# Side-chain swaps in a minibinder against FAD assembly factor SdhE

Target, SdhE from Alphaproteobacteria (possibly a single domain of it): MVLTMDGRIKRLHHKCKYMGMHENDVIFARFSKRYLDDLPENEIPQFEKLLEENDLDIFKWITGKLPVPAEFDNEVMEKLRHCQEFVEHQYNP

Starting minibinder: SIDYKNLTDKELEEFLDEHDELYKKDFEKLSIEEKKAYLIGKFSMGGQDGLFEEVAKLSDDKLNKLRKFLEENRGGGMNAKILKEIKKIMNA

Backbone model:
Amino acid sequence: MVLTMDGRIKRLHHKCKYMGMHENDVIFARFSKRYLDDLPENEIPQFEKLLEENDLDIFKWITGKLPVPAEFDNEVMEKLRHCQEFVEHQYNP
Amino acid sequence: SIDYKNLTDKELEEFLDEHDELYKKDFEKLSIEEKKAYLIGKFSMGGQDGLFEEVAKLSDDKLNKLRKFLEENRGGGMNAKILKEIKKIMNA
């Protein structure tokens, strides 16, 4: 069954709490509070696709430690980059 | 009884909220029904609704093994390789 858009957004709010890495948990909690309820519908699939990737790669793309793949170089990534404040200061690889 | 094939959005939200409560507890000490609710909530976050009915039928041993696998692969995503291993555990 295809979920409603509201159902997809509720699932994404919960996923943002439980990314895996502490650093991503912080970044994605900020993203969900700042952007998720007002995210344009065309950006929801972009976000869902990104969340299929492993947590460390996602973190490195957001923080600029790896180049962002072309498929993820989009408005969702730009918004996530605005959620990284103070996280790199706490990062200990 | 719950129809796991046709959960409403509200029922699904209740599983997600219950996962929030159960997440910080010792999984092996949860009741079998709490273990099932936890894992259904977790699979809901990954968009894996097709697994709900199977989780609801799992033995305590398989629920524990599945939880251990998911912890060992935390942050790895929900790709085809991970799903294949999950199904292997459920069918073992």

All structures and binding effects described here are computed predictions, and none is an experimental measurement.

## Around target Tyr18, Arg11 and Lys10

Candidate 1 carries p.Met45Tyr in the binder's second helix, where methionine rests against target His14, Lys15 and Tyr18. The swap is predicted to diminish binding. The variant has no reliably modelled placement, so its contacts are unknown. A flexible methionine may fit among these side chains in a way that a rigid ring cannot.

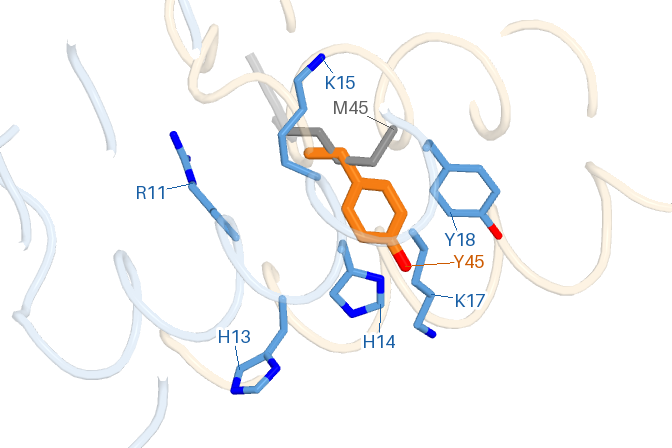
The p.Met45Tyr swap overlaid on the parent pose near target His14, Lys15 and Tyr18, with the old side chain gray, the new one orange and target residues blue. Throughout, dashed lines are the polar contacts of just the one model drawn; a bond that most other predictions lack is treated as absent in the text.

Candidate 2 makes the swap p.Tyr23Val in the first helix, replacing a ring that lies against target Tyr18. Predicted affinity falls, and the parent sequence stands. No dependable arrangement of the complex emerges, but short, branched valine may lack the reach to meet the target's ring.

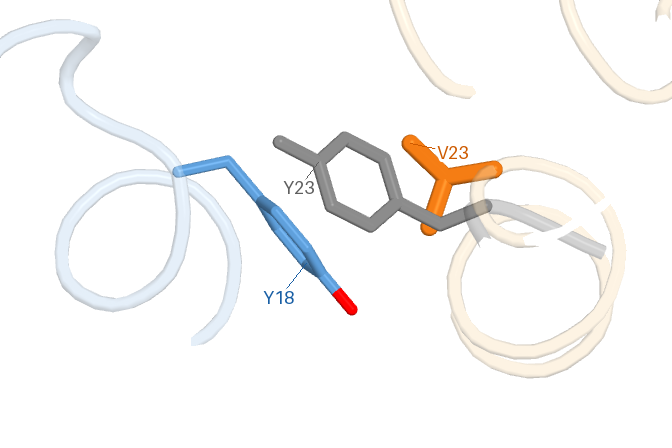
The p.Tyr23Val swap beside target Tyr18.

In candidate 3, p.Asp49Met replaces a third-helix aspartate that forms a salt bridge with target Arg11. The change is computed to be unfavorable. Where methionine would sit is uncertain, though a nonpolar side chain plausibly makes a poorer neighbor for arginine than a carboxylate does.

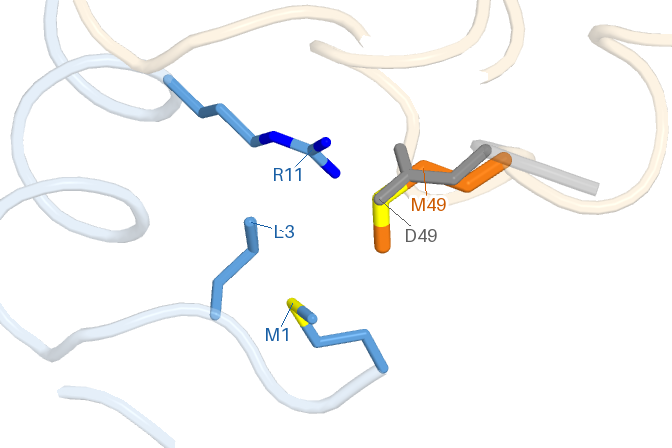
The p.Asp49Met swap overlaid on the parent pose, with target Met1, Leu3 and Arg11.

Candidate 4 combines p.Glu13Ser and p.Gly76Lys. Binder Glu13, in the first helix, lies against target Lys10 and forms a salt bridge with it, while Gly76, in a binder loop, only grazes target Asn54. Together the swaps are predicted to boost binding, and this becomes the parent sequence. Ser13 stays against target Lys10 and hydrogen bonds to it, Lys76 still only grazes target Asn54, and binder Ser44 loses a hydrogen bond to target Arg11. These contacts do not readily explain the gain, and neither swap can be credited alone.

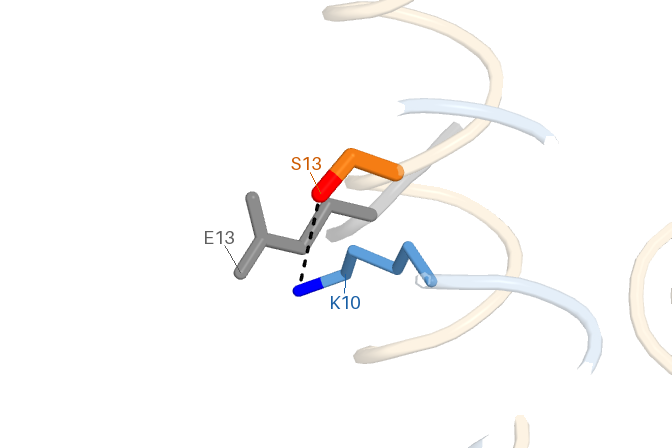
The p.Glu13Ser swap next to target Lys10.

## The binder loop and the helical face

Candidate 5 introduces p.Gly75Ala at a loop glycine whose backbone hydrogen bonds to the backbone of target Asp55. Predicted affinity is essentially unchanged, and glycine stays. Alanine gives up that bond and brushes target Gly20, Met21, Asp55 and Leu56, while binder Ser44 regains its hydrogen bond to target Arg11. The changes may offset each other, or the loop's bond may contribute little.

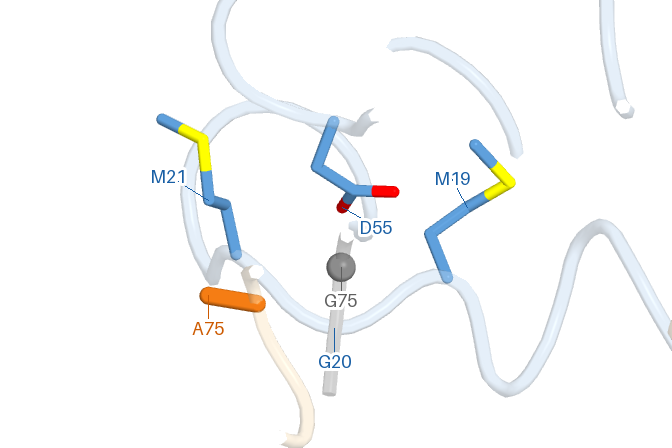
The p.Gly75Ala swap among target Met19, Gly20, Met21 and Asp55.

Candidate 6 pairs p.Leu16Met with p.Tyr23Glu in the first helix. Binder Leu16 nestles against target Lys10, Arg11 and His14, with a backbone hydrogen bond to the histidine, and binder Tyr23 meets target Tyr18. The pair is predicted to diminish binding. Both new side chains keep the same neighbors, but the backbone bond is no longer seen. Binder Asp17 gains a hydrogen bond to target His14, and binder Met45 loses touch with target Lys15. This suggests a shifted fit, which this candidate alone cannot assign to either swap.

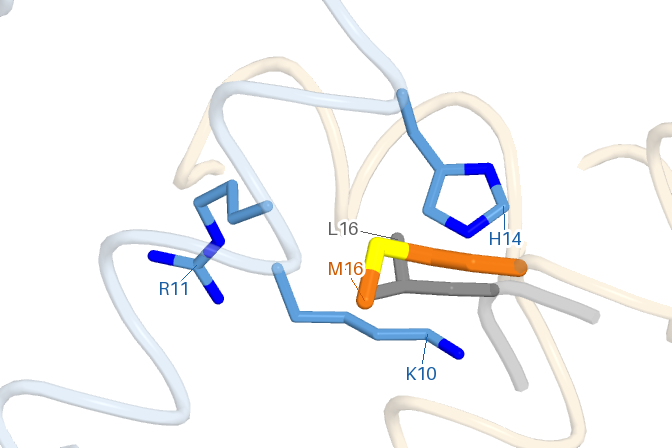
The p.Leu16Met swap with target Lys10, Arg11 and His14.

Candidate 7 carries p.Asp20Tyr and p.Lys76Ala. Binder Asp20, in the first helix, hydrogen bonds to target His14 and Tyr18, leans on that tyrosine and forms a salt bridge with target Lys17. Binder Lys76 has only glancing contact with target Asn54. Predicted affinity falls sharply, and the binder cannot be placed with confidence. Loss of the aspartate's polar network seems the likelier cause, although the swaps are not tested separately.

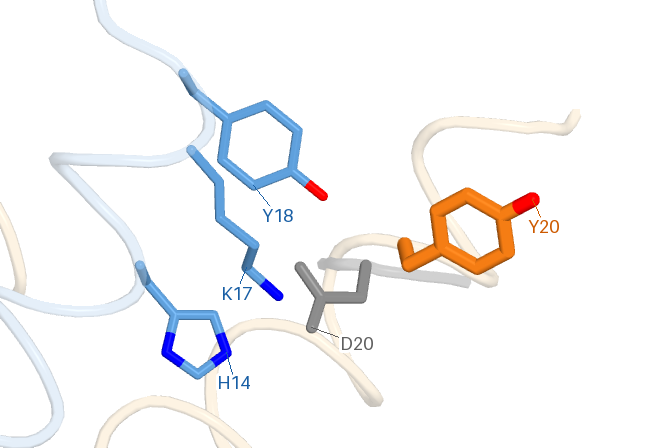
The p.Asp20Tyr swap overlaid on the parent pose, with target His14, Lys17 and Tyr18.

With p.Asp49Gly, candidate 8 removes a side chain that now touches target Met1 as well as pairing with target Arg11. This is computed to be unfavorable. Glycine makes no lasting contact with the target and may also loosen the third helix. Since methionine fares poorly here too, the site probably favors the aspartate's polar chemistry over mere bulk.

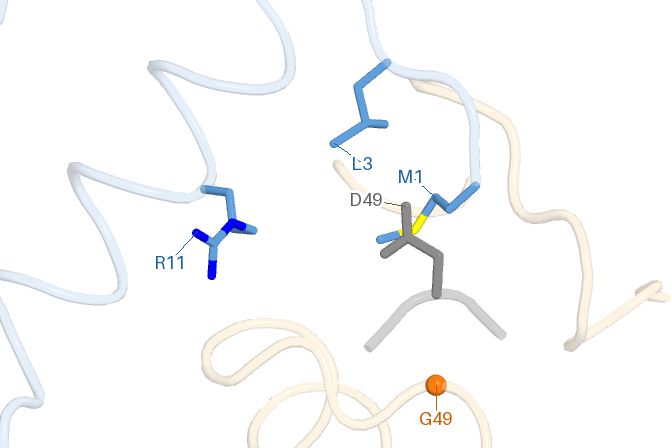
The p.Asp49Gly swap near target Met1, Leu3 and Arg11.

## Target Glu53 and the target's N-terminus

Candidate 9 places p.Gly77Lys in the loop, where glycine sits at the fringe of target Glu52, Glu53 and Asn54. Predicted affinity rises, and the swap joins the parent sequence. Lysine lies along target Glu53 and forms a salt bridge with it. A long, positive side chain appears to engage an acidic patch that glycine leaves unused.

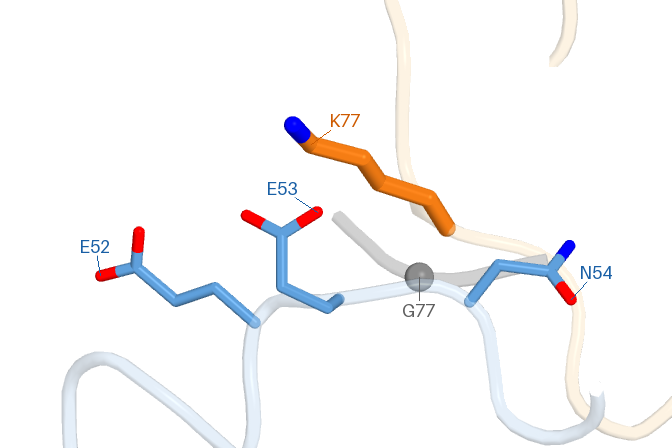
The p.Gly77Lys swap facing target Glu52, Glu53 and Asn54.

In candidate 10, p.Ser44Ile replaces a second-helix serine that is only in faint contact with target Arg11. The swap is predicted to boost binding and is carried forward. Isoleucine settles against target Met1, and the backbone of binder Met45 gains a hydrogen bond to target Arg11. Binder Asp49 trades its salt bridge with that arginine for a hydrogen bond to the backbone of target Met1. The nonpolar contact and new bonds apparently outweigh the lost charge pair.

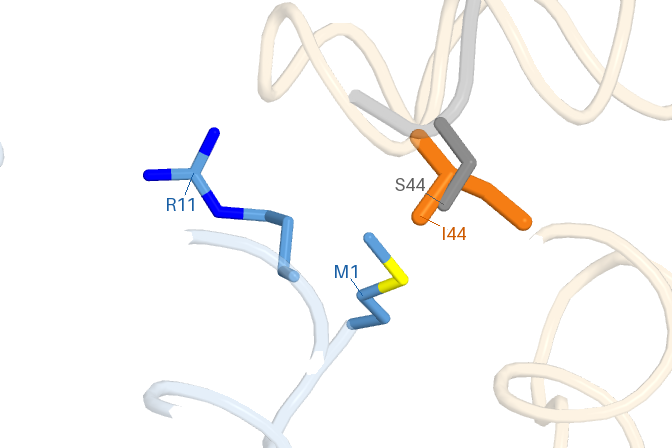
The p.Ser44Ile swap with target Met1 and Arg11.

Candidate 11 applies p.Lys77Tyr to the loop lysine, which contacts target Glu53 and Asn54 and pairs with the glutamate's charge. The result is computed to be strongly unfavorable, so lysine stays. Tyrosine rests on target Glu52 instead, without a salt bridge. Lysine outperforms both glycine and tyrosine, which points to positive charge as the useful property, and the bulky ring may carry a cost of its own.

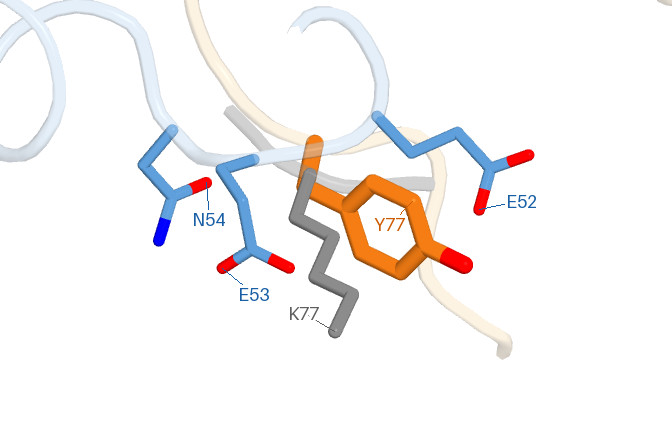
The p.Lys77Tyr swap beside target Glu52, Glu53 and Asn54.

Candidate 12, p.Leu12Val, shortens a first-helix side chain that touches target Met1 and Leu3. Predicted affinity rises, and valine enters the parent sequence. It keeps only the contact with target Leu3, so the contacts alone do not account for the gain. One possibility is that a smaller residue eases crowding around target Met1, which binder Ile44 now also touches.

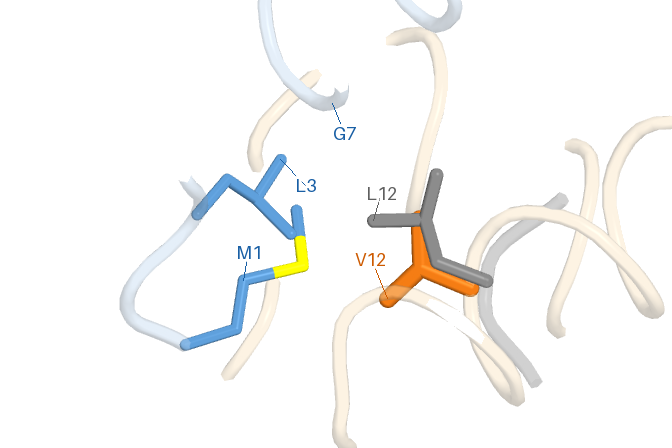
The p.Leu12Val swap near target Met1, Leu3 and Gly7.

Candidate 13 has p.Phe52Ser in the third helix, where the phenyl ring lies against target Met1. The swap is predicted to diminish binding. Serine makes no persistent target contact, and binder Ile44 loses its contacts with target Met1 and Arg11. Around target His14, binder His19 gains packing and a hydrogen bond, while binder Asp20 exchanges its hydrogen bond for simple contact. The ring probably both covers the target methionine and helps hold Ile44 in position.

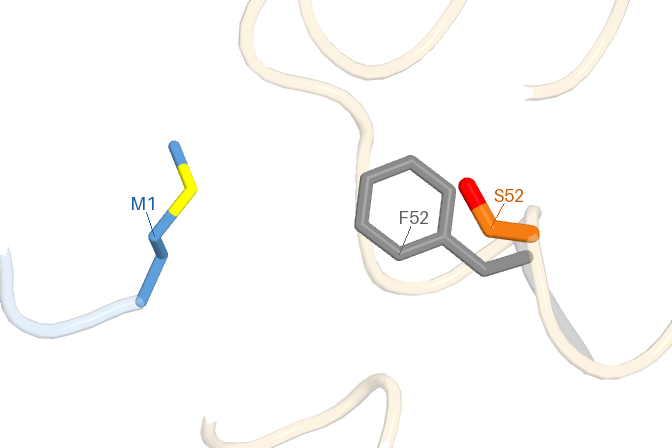
The p.Phe52Ser swap next to target Met1.

## Along the first helix, from target Thr4 to Tyr18

Candidate 14 carries p.Asp9Pro. Binder Asp9 sits against target Leu3 and Thr4 and hydrogen bonds to both the backbone and the side chain of the threonine. Predicted affinity falls steeply, with no trustworthy model of the bound variant. Proline cannot reproduce the carboxylate's hydrogen bonds and also constrains the backbone, and either effect could contribute.

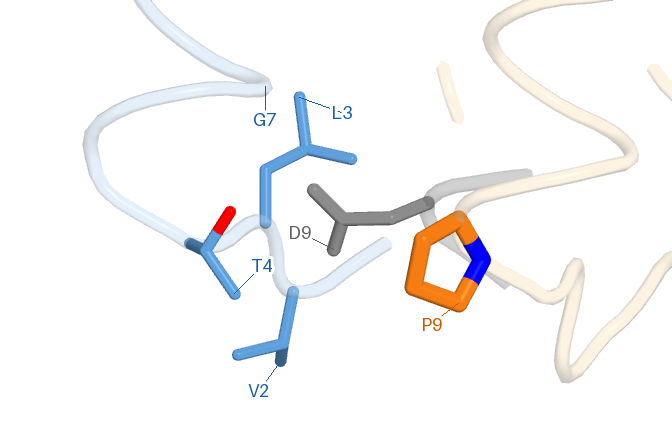
The p.Asp9Pro swap overlaid on the parent pose, with target Val2, Leu3, Thr4 and Gly7.

Candidate 15 joins p.Asp9Ser to p.Met45Phe. Binder Asp9 holds target Thr4 as before, while binder Met45 contacts target His14, Lys15 and Tyr18 and bonds through its backbone to target Arg11. The combination is computed to be highly unfavorable, and its contacts cannot be assigned. The blame cannot be divided, but the outcome echoes the earlier losses on removing Asp9 and on putting a ring at binder position 45.

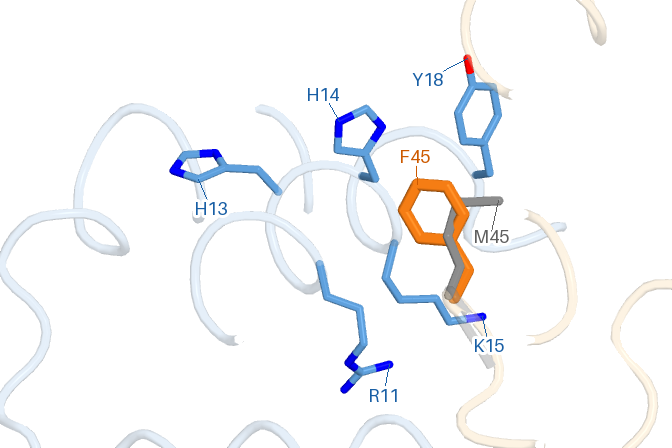
The p.Met45Phe swap overlaid on the parent pose, with target Arg11, His14, Lys15 and Tyr18.

Candidate 16 combines p.Val12Ala and p.Tyr23Glu, at binder residues that touch target Leu3 and Tyr18, respectively. Predicted affinity holds about level, and the parent sequence is retained. Alanine scarcely reaches target Leu3, while glutamate still lies against target Tyr18. Elsewhere, binder Leu7 meets target Met1, binder Asp9 hydrogen bonds to the backbone of target Gly7, and binder Asp20 leans on target Tyr18. These additions may compensate for the reduced contact at position 12.

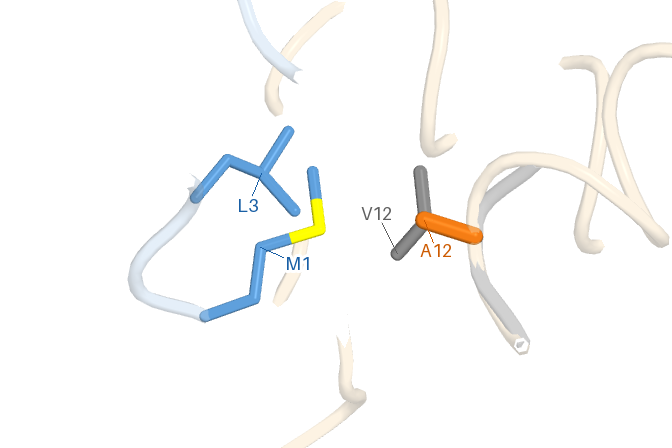
The p.Val12Ala swap near target Met1 and Leu3.

Candidate 17 makes p.Tyr23Glu alone, replacing the ring next to target Tyr18. The swap is computed to be roughly neutral and is not adopted. Glutamate keeps the contact, and binder Asp20 again settles against the same tyrosine. Glutamate's methylene groups may supply a reach that valine lacks. The result suggests that p.Val12Ala is also close to neutral, and that p.Leu16Met may drive the loss in candidate 6, although that candidate has a different parent sequence.

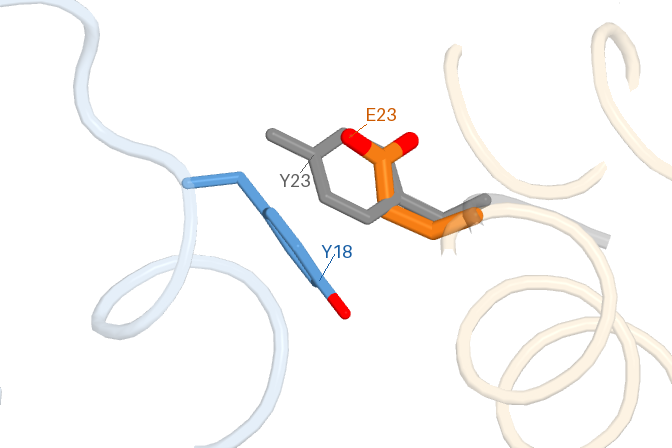
The p.Tyr23Glu swap beside target Tyr18.

## The whole interface

The best design overall is candidate 12, which carries p.Leu12Val, p.Glu13Ser, p.Ser44Ile, p.Gly76Lys and p.Gly77Lys. It is predicted to bind far better than the starting minibinder, and its interface is modelled with confidence.

Its sequence: SIDYKNLTDKEVSEFLDEHDELYKKDFEKLSIEEKKAYLIGKFIMGGQDGLFEEVAKLSDDKLNKLRKFLEENRGKKMNAKILKEIKKIMNA

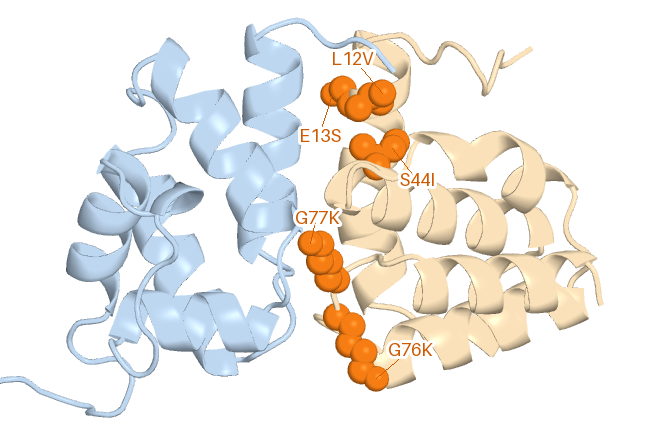
The final complex, with the target pale blue, the binder pale orange and side chains that differ from the start as orange spheres.

Against this target, the predictions favor a first helix anchored by aspartates: binder Asp9 at target Thr4, and binder Asp20 among target His14, Lys17 and Tyr18. Between them, the binder does well with a small nonpolar residue at position 12 and leucine at 16, while Ser13 and Asp17 provide polar partners for target Lys10. Binder position 23 accepts tyrosine or glutamate, apparently needing reach more than aromatic character.

Elsewhere the predictions favor hydrophobic cover for target Met1 from binder Ile44 and Phe52, with Asp49 bonding to that methionine's backbone. They also favor a flexible methionine at binder position 45, and a lysine at 77 opposite target Glu53.

The binder changes computed to be unfavorable on their own are proline at 9, valine at 23, tyrosine at 45 or 77, methionine or glycine at 49, and serine at 52. Serine at 9, methionine at 16, tyrosine at 20 and phenylalanine at 45 also look best avoided, though the evidence against them comes only from paired swaps.